Side-chain substitutions in a minibinder against DNA polymerase III subunit epsilon

The target is epsilon, the proofreading subunit of DNA polymerase III, from Pseudomonadota: MADRIAVIDFETTGMSPAQGARPTEIGVAMIEGGRIVARYQSLMNAGAWVPPFIEQLTGISNAMVRSAPPVAQVMAEAAEFIGEAPLLAHNAAFDSKFWDAELGLLGRRRSRDFACSLLLSRRLLPEAPSHKLGNLNRWVGLPSTGQAHRALADAEMAANLTLHLQALLWERHDIRADHDYLCGLQKLSAAKVRALLRASV

The starting design is an 86-residue minibinder: PPELTPDDRRVRAALEELAADPDLRRRAADPEGGAMAVMQAIFKATAGIDQDSPASQELLKDHFRRMIPGMPEAEIDDHVNFIVAH

Computed backbone of the complex, before any changes:
Amino acid sequence: MADRIAVIDFETTGMSPAQGARPTEIGVAMIEGGRIVARYQSLMNAGAWVPPFIEQLTGISNAMVRSAPPVAQVMAEAAEFIGEAPLLAHNAAFDSKFWDAELGLLGRRRSRDFACSLLLSRRLLPEAPSHKLGNLNRWVGLPSTGQAHRALADAEMAANLTLHLQALLWERHDIRADHDYLCGLQKLSAAKVRALLRASV
Amino acid sequence: PPELTPDDRRVRAALEELAADPDLRRRAADPEGGAMAVMQAIFKATAGIDQDSPASQELLKDHFRRMIPGMPEAEIDDHVNFIVAH
């Protein structure tokens, strides 16, 4: 329970909550003990319009949003599913803004930090030709995820990548990387991470 | 100061091409739809190119500054974060 990490992915109507964007889908993959142990997924209705470009990009239409559960219900369910687990996303700068904004509308604040598998993979897999989630997943050779629910598929990809990075740290560097360690590592420059890992056996 | 990868150079070339497009410059000047027009053009021009590196993110920010003079930095950051997430 203490070593769980909740990996989150959002689909949204636009760029940021500050510009009026709202979420349309959430996926959460819970990792614990070296594997994904639970999953949560839902579309959600925030009453926000999905522009045609965003529909094209995400595959989520206004009709799908209109028939989805209310955003407040979905966000409360996701928060309950996550519990006290610390958080992670691939490019957490994006997803954390939506998580925080929607929790704020429920009168709640985030109590756990976001680790970021994009930042971590840049430090730990600098040889990768791309650090976009799908490209990185293929380059590493991680399992394909489903396509029916894009937010959950992406959350599962980020979870598998995170497990891979934790295994890499353990197998190559004898480091048991929990969430706190990952949060600290992503704050270091790539050069400092290389130096730190070279010094460890 | 980040060194440019091959993909970073492809992003730069694509953005230079977009900046030279008079139709896009006209659409970018529209206060209601300009930012979305610039976004859509970036996605089309960088299809198949990895644009999420730190250097490419700075190139994208400079592109927004060039195409939409006066766009607030916080709004530019939001647009670039969206591109990186997708």
């Amino acid at each position: 329970m203490a070593d769980r990490i909740a990996v989150i992915d959002f689909e949204t109507t636009g760029m940021s909550p500050a510009q009026g964007a709202r979420p349309t889908e959430i996926g959460v993959a819970m990792i614990e003990g070296g594997r994904i142990v639970a999953r949560y997924q839902s579309l959600m209705n925030a009453g926000a319009w999905v522009p045609p470009f965003i529909e094209q990009l995400t595959g989520i239409s206004n009709a799908m949003v209109r028939s989805a559960p209310p955003v407040a219900q979905v966000m409360a369910e996701a928060a309950e599913f996550i519990g006290e687990a610390p958080l992670l996303a691939h490019n957490a700068a994006f997803d954390s803004k939506f998580w925080d904004a929607e929790l704020g509308l429920l009168g709640r604040r985030r109590s756990r930090d976001f680790a970021c598998s994009l930042l971590l993979s840049r430090r730990l897999l600098p040889e990768a030709p791309s650090h976009k989630l799908g490209n990185l997943n293929r380059w590493v050779g991680l399992p394909s995820t489903g396509q029916a629910h894009r937010a959950l598929a992406d959350a599962e990809m980020a979870a598998n990548l995170t497990l891979h990075l934790q295994a890499l740290l353990w197998e190559r560097h004898d480091i048991r990387a929990d969430h706190d360690y990952l949060c600290g590592l992503q704050k270091l420059s790539a050069a400092k991470v290389r130096a730190l890992l070279r010094a460890s056996v | 100061p980040p060194e440019l990868t091959p993909d970073d150079r492809r992003v730069r070339a694509a953005l230079e091409e977009l900046a030279a497009d008079p139709d896009l410059r006209r659409r970018a000047a529209d206060p209601e739809g300009g930012a979305m027009a610039v976004m859509q053009a970036i996605f089309k021009a960088t299809a198949g190119i990895d644009q999420d590196s730190p250097a490419s993110q700075e190139l994208l920010k400079d592109h927004f500054r060039r195409m939409i003079p006066g766009m607030p930095e916080a709004e530019i950051d939001d647009h670039v974060n969206f591109i990186v997430a997708h």

The site on the target includes a hydrophobic patch formed by Met15, Phe53, Ile54, Leu57 and Phe94, a polar edge at Ser16, Gln19 and Lys97, and a second polar region around Arg122 and Pro129 to Lys132. The binder meets it with helices 3 and 5 and the loop bearing residues 50 to 52. Every structure and binding outcome here comes from computation rather than experiment.

Step 1. D78R replaces the binder's Asp78, on helix 5, which hydrogen-bonds to target Ser16 and Gln19 and forms a salt bridge with Lys97. It seems from the prediction that this variant binds far less strongly than the starting design. The arginine only grazes the target, and those bonds disappear. A long, positive side chain probably fits poorly beside the target's lysine.

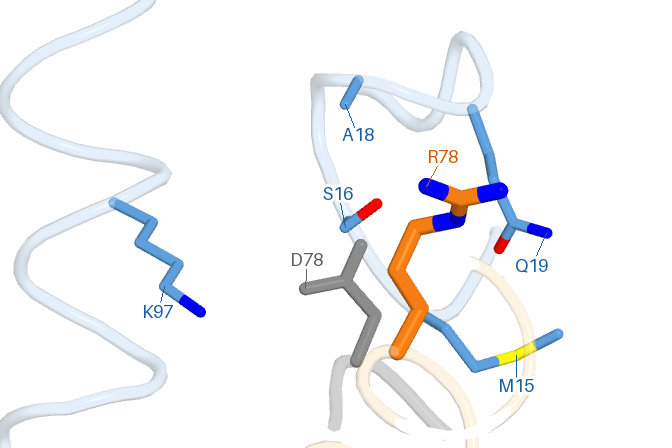
D78R near target Ser16, Gln19 and Lys97, with the old side chain gray, the new one orange and target residues blue. Throughout, dashed lines are the polar contacts of just the one model drawn; the discussion ignores those that don't recur across predictions.

Step 2. D52N and D78H alter the same helix position along with the binder's loop residue Asp52, which pairs with target Arg122 and bonds to the Lys132 backbone. Here is what they do: they sharply lower predicted affinity. No reliable bound structure emerges. Removing both negative charges may be responsible, but their effects cannot be separated.

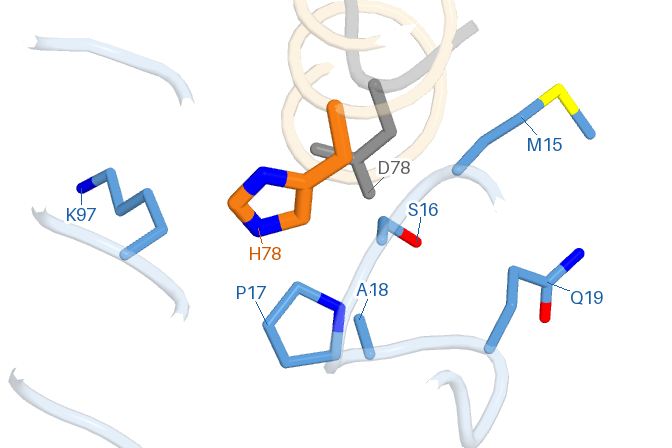
D78H with target Ser16, Gln19 and Lys97.

Step 3. D50H replaces a loop aspartate that hydrogen-bonds to target Ser130, while D78L removes the partner of target Lys97. In their presence, modelled binding appears unaffected, and the starting design stays. The histidine rests against target Pro129 and Ser130, and the leucine against Ser16. The salt bridge from position 78 thus looks dispensable here, perhaps because packing compensates.

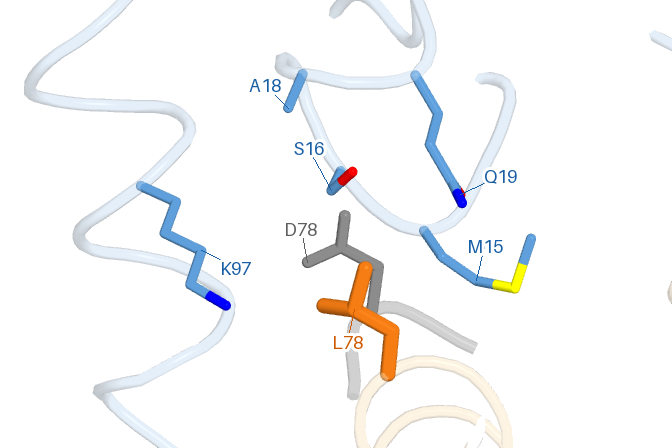
D78L with target Ser16, Gln19 and Lys97.

Step 4. F43Y adds a hydroxyl to the helix 3 ring that lies against target Phe53 and Leu57. The variant is predicted to bind about as strongly as the starting design and is not kept. Tyrosine reaches the same partners, suggesting that the ring does the work.

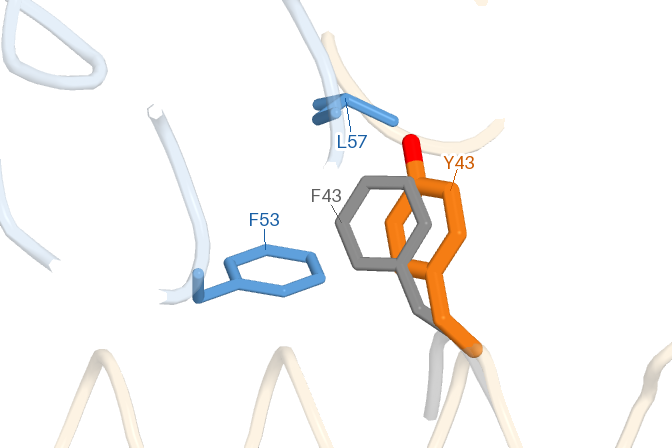
F43Y with target Phe53 and Leu57.

Step 5. E75M and F82L both change helix 5, where Glu75 touches target Gln19 and the binder's Phe82 nestles among target Gly14, Met15, Ile54, Leu57 and Phe94. Together they greatly lower computed affinity. The complex cannot be modelled with confidence. Leucine may underfill the ring's space, although the methionine could also contribute.

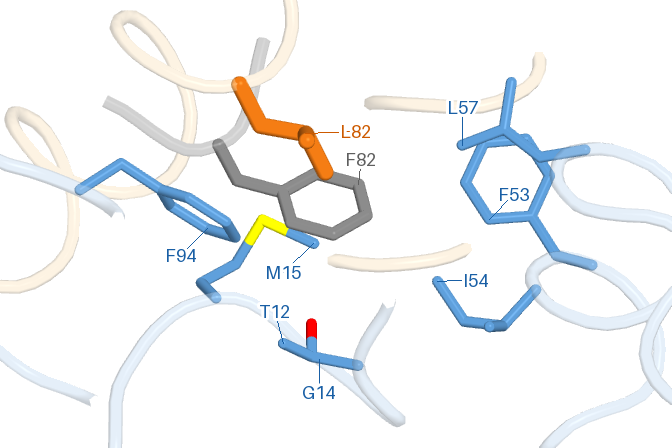
F82L with target Met15, Ile54, Leu57 and Phe94.

Step 6. M36L changes a helix 3 methionine touching target Met15 and Phe53, and F82Y modifies the ring in the hydrophobic patch. With both present, predicted binding appears unchanged, and neither is kept. The leucine shifts to target Pro51, while tyrosine preserves the old ring's contacts. Taken with step 5, this suggests a preference for an aromatic at 82.

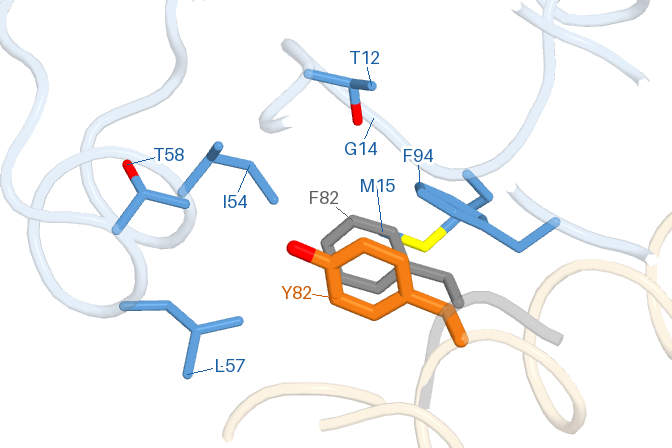
F82Y with target Met15, Ile54, Leu57 and Phe94.

Step 7. D78S shortens the aspartate facing target Ser16, Gln19 and Lys97, and V84R replaces a helix 5 valine touching target Asn91. In the model, this variant seems to bind less strongly than the starting design. Serine touches target Met15 without the former polar bonds, and the new arginine sits near target Arg122. Lost bonds and charge repulsion are both plausible causes.

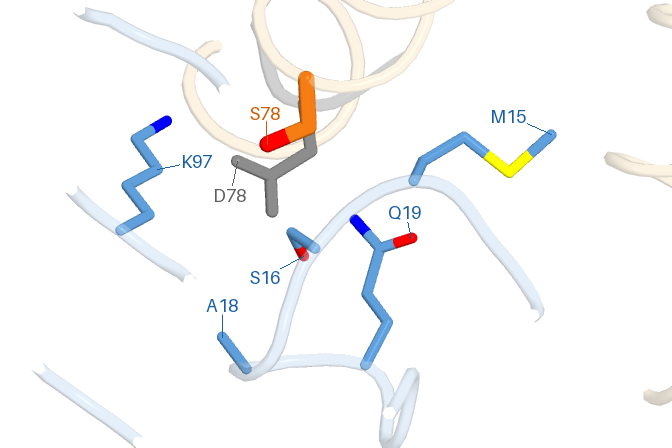
D78S with target Met15, Ser16, Gln19 and Lys97.

Step 8. H79N replaces a helix 5 histidine resting on target Met15. Here is what it does: it raises predicted affinity, giving the best design so far. Asparagine keeps that contact and adds a hydrogen bond to target Gln19. The compact amide probably suits this boundary between nonpolar and polar surface. The gain comes even though binder Asp52 loses its salt bridge to target Arg122.

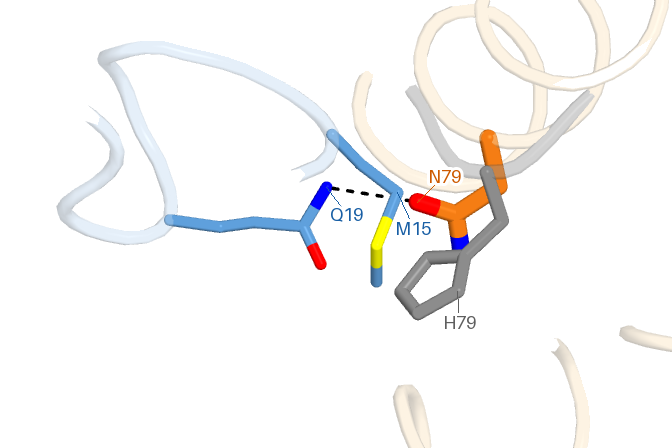
H79N with target Met15 and Gln19.

Step 9. A35L enlarges a helix 3 alanine that scarcely reaches target Met15 and Gln19, while F43L removes the ring against target Phe53 and Leu57. In their presence, computed binding appears diminished relative to the H79N design. Binder Leu35 now packs against target Met15, but binder Leu43 no longer reaches target Leu57. That loss may outweigh the added packing.

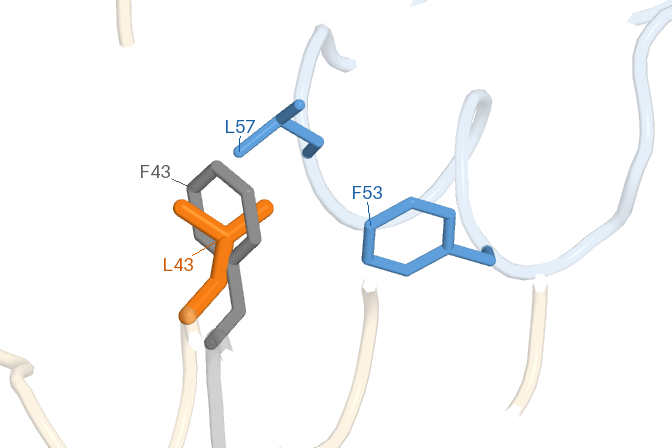
F43L with target Phe53 and Leu57.

Step 10. Q40A trims a helix 3 glutamine lying against target Phe53, and E75F replaces the glutamate beside target Gln19. This variant is expected to bind more strongly than the best design so far, and both substitutions carry forward. Alanine still touches target Phe53, the new ring covers target Ala18 and Gln19, and binder Asp52 regains its salt bridge. Added nonpolar contact is a likely explanation, though neither substitution is tested alone.

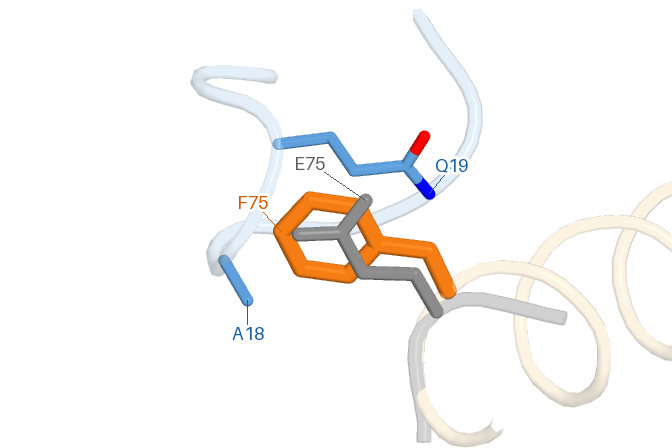
E75F with target Ala18 and Gln19.

Step 11. D78K reverses the charge facing target Ser16 and Lys97, and A85N makes polar a helix 5 residue touching target Phe94. Their effect is a steep fall in predicted affinity against the step 10 design. There is no dependable structure to inspect. Repulsion from target Lys97 would agree with step 1, but the asparagine may share the blame.

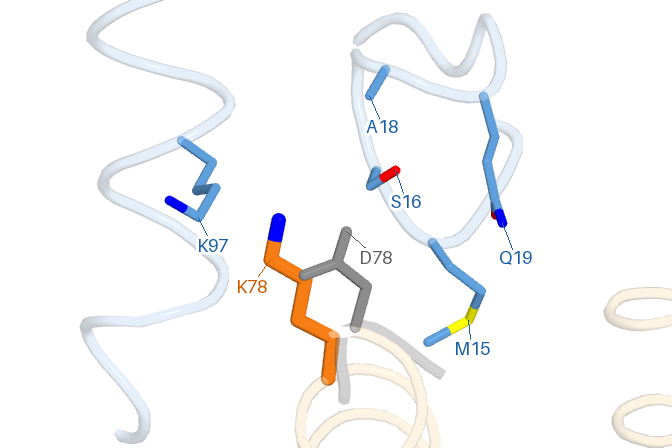
D78K with target Ser16, Gln19 and Lys97.

Step 12. D50N and D52E change the binder's loop. At this stage the first aspartate contacts target Ser130 and Asn135, and the second contacts target Arg122 and Ser130 to Lys132. With the pair present, modelled binding appears enhanced, making this the best design so far. The asparagine hydrogen-bonds to the backbone of target Pro129. The glutamate keeps the bonds to target Ser130 and the His131 backbone but gives up Arg122. Elsewhere, binder Asn81 now bonds to target Asn91 through its side chain instead of its backbone. A better loop fit may matter more than the lost salt bridge.

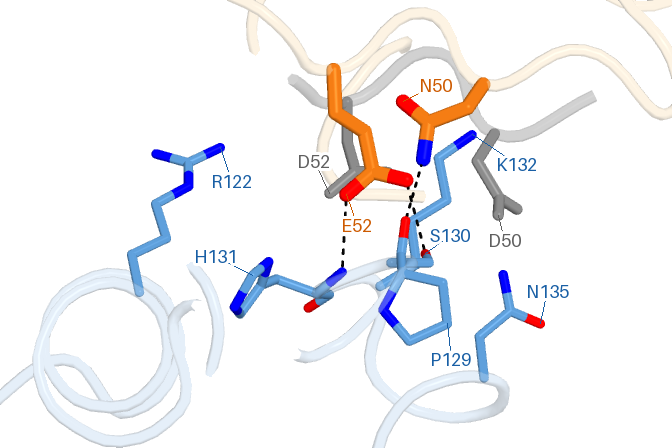
D50N and D52E with target Arg122, Pro129, Ser130, His131, Lys132 and Asn135.

Step 13. M39L replaces a helix 3 methionine on target Met15, and F43D puts an acid in place of the ring against target Phe53 and Leu57. It seems from the prediction that this variant binds less strongly than the step 12 design. The leucine touches target Met15 and Phe53, while the aspartate misses target Leu57. A short, charged side chain probably suits this greasy surface poorly.

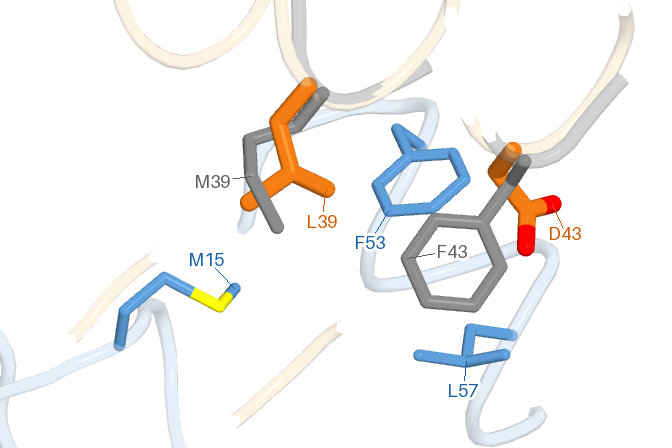
M39L and F43D with target Met15, Phe53 and Leu57.

Step 14. P2A changes a loop proline with no lasting target contact, and F43Y revisits the ring beside target Phe53 and Leu57. They leave computed affinity essentially unchanged and are not kept. The alanine makes no stable contact either, and tyrosine again holds the ring's partners, suggesting that either aromatic serves.

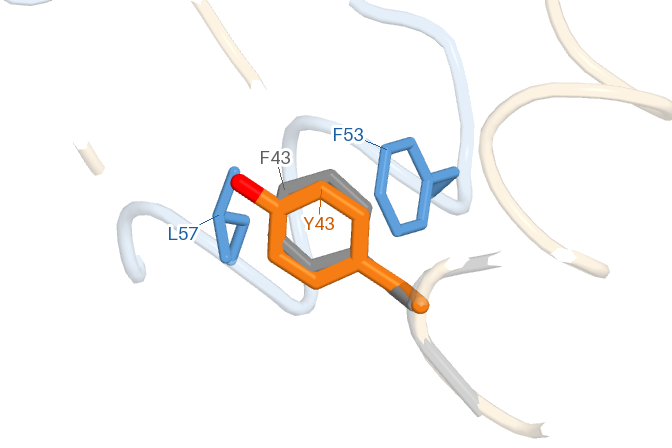
F43Y beside target Phe53 and Leu57.

Step 15. M39W enlarges the residue on target Met15, and N81T replaces the helix 5 asparagine bonded to target Asn91. In their presence, predicted binding appears greatly diminished relative to the best design so far. Tryptophan spreads across target Met15, Phe53, Ile54 and Leu57, but binder Met36 loses its hold on target Met15 and Phe53, and threonine hardly reaches target Asn91. Crowding, the missing hydrogen bond, or both could explain the drop.

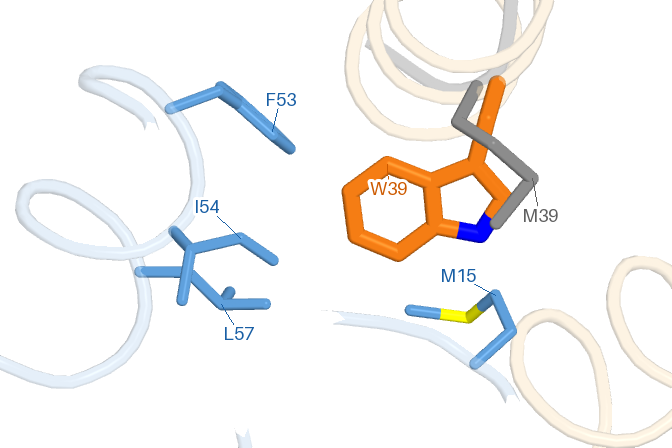
M39W with target Met15, Phe53, Ile54 and Leu57.

The best design overall comes from step 12. It carries Q40A, D50N, D52E, E75F and H79N, has a confidently modelled interface, and is predicted to bind far more strongly than the starting design.

Its sequence is: PPELTPDDRRVRAALEELAADPDLRRRAADPEGGAMAVMAAIFKATAGINQESPASQELLKDHFRRMIPGMPEAFIDDNVNFIVAH

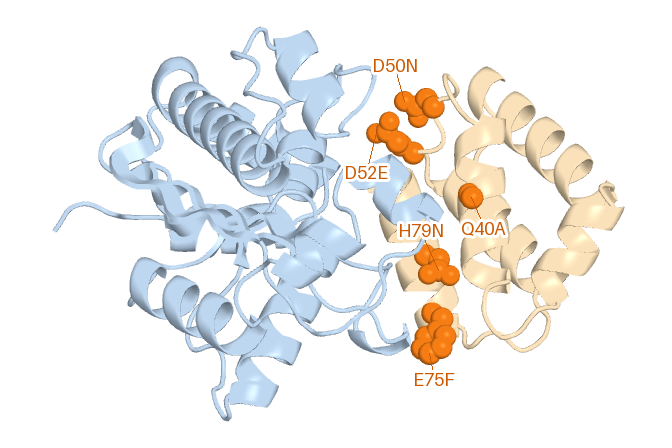
The final complex, with the target pale blue, the binder pale orange and side chains that differ from the start as orange spheres.

The predictions favor a binder that covers the target's hydrophobic patch with aromatic rings at positions 43 and 82, where tyrosine also serves, supported by methionines at 36 and 39. Toward the polar edge they favor asparagine at 79, the only gain isolated to a single substitution, and phenylalanine at 75 in combination with alanine at 40. Aspartate suits position 78, although leucine is tolerated in one pairing. In the binder's loop they favor Asn50 with Glu52, hydrogen-bonding along target Pro129 to His131.

They disfavor positive charge at binder position 78. On the less certain evidence of paired substitutions, they also disfavor losing the ring at 43 or 82, placing arginine at 84, and combining a bulky residue at 39 with loss of the hydrogen bond from 81.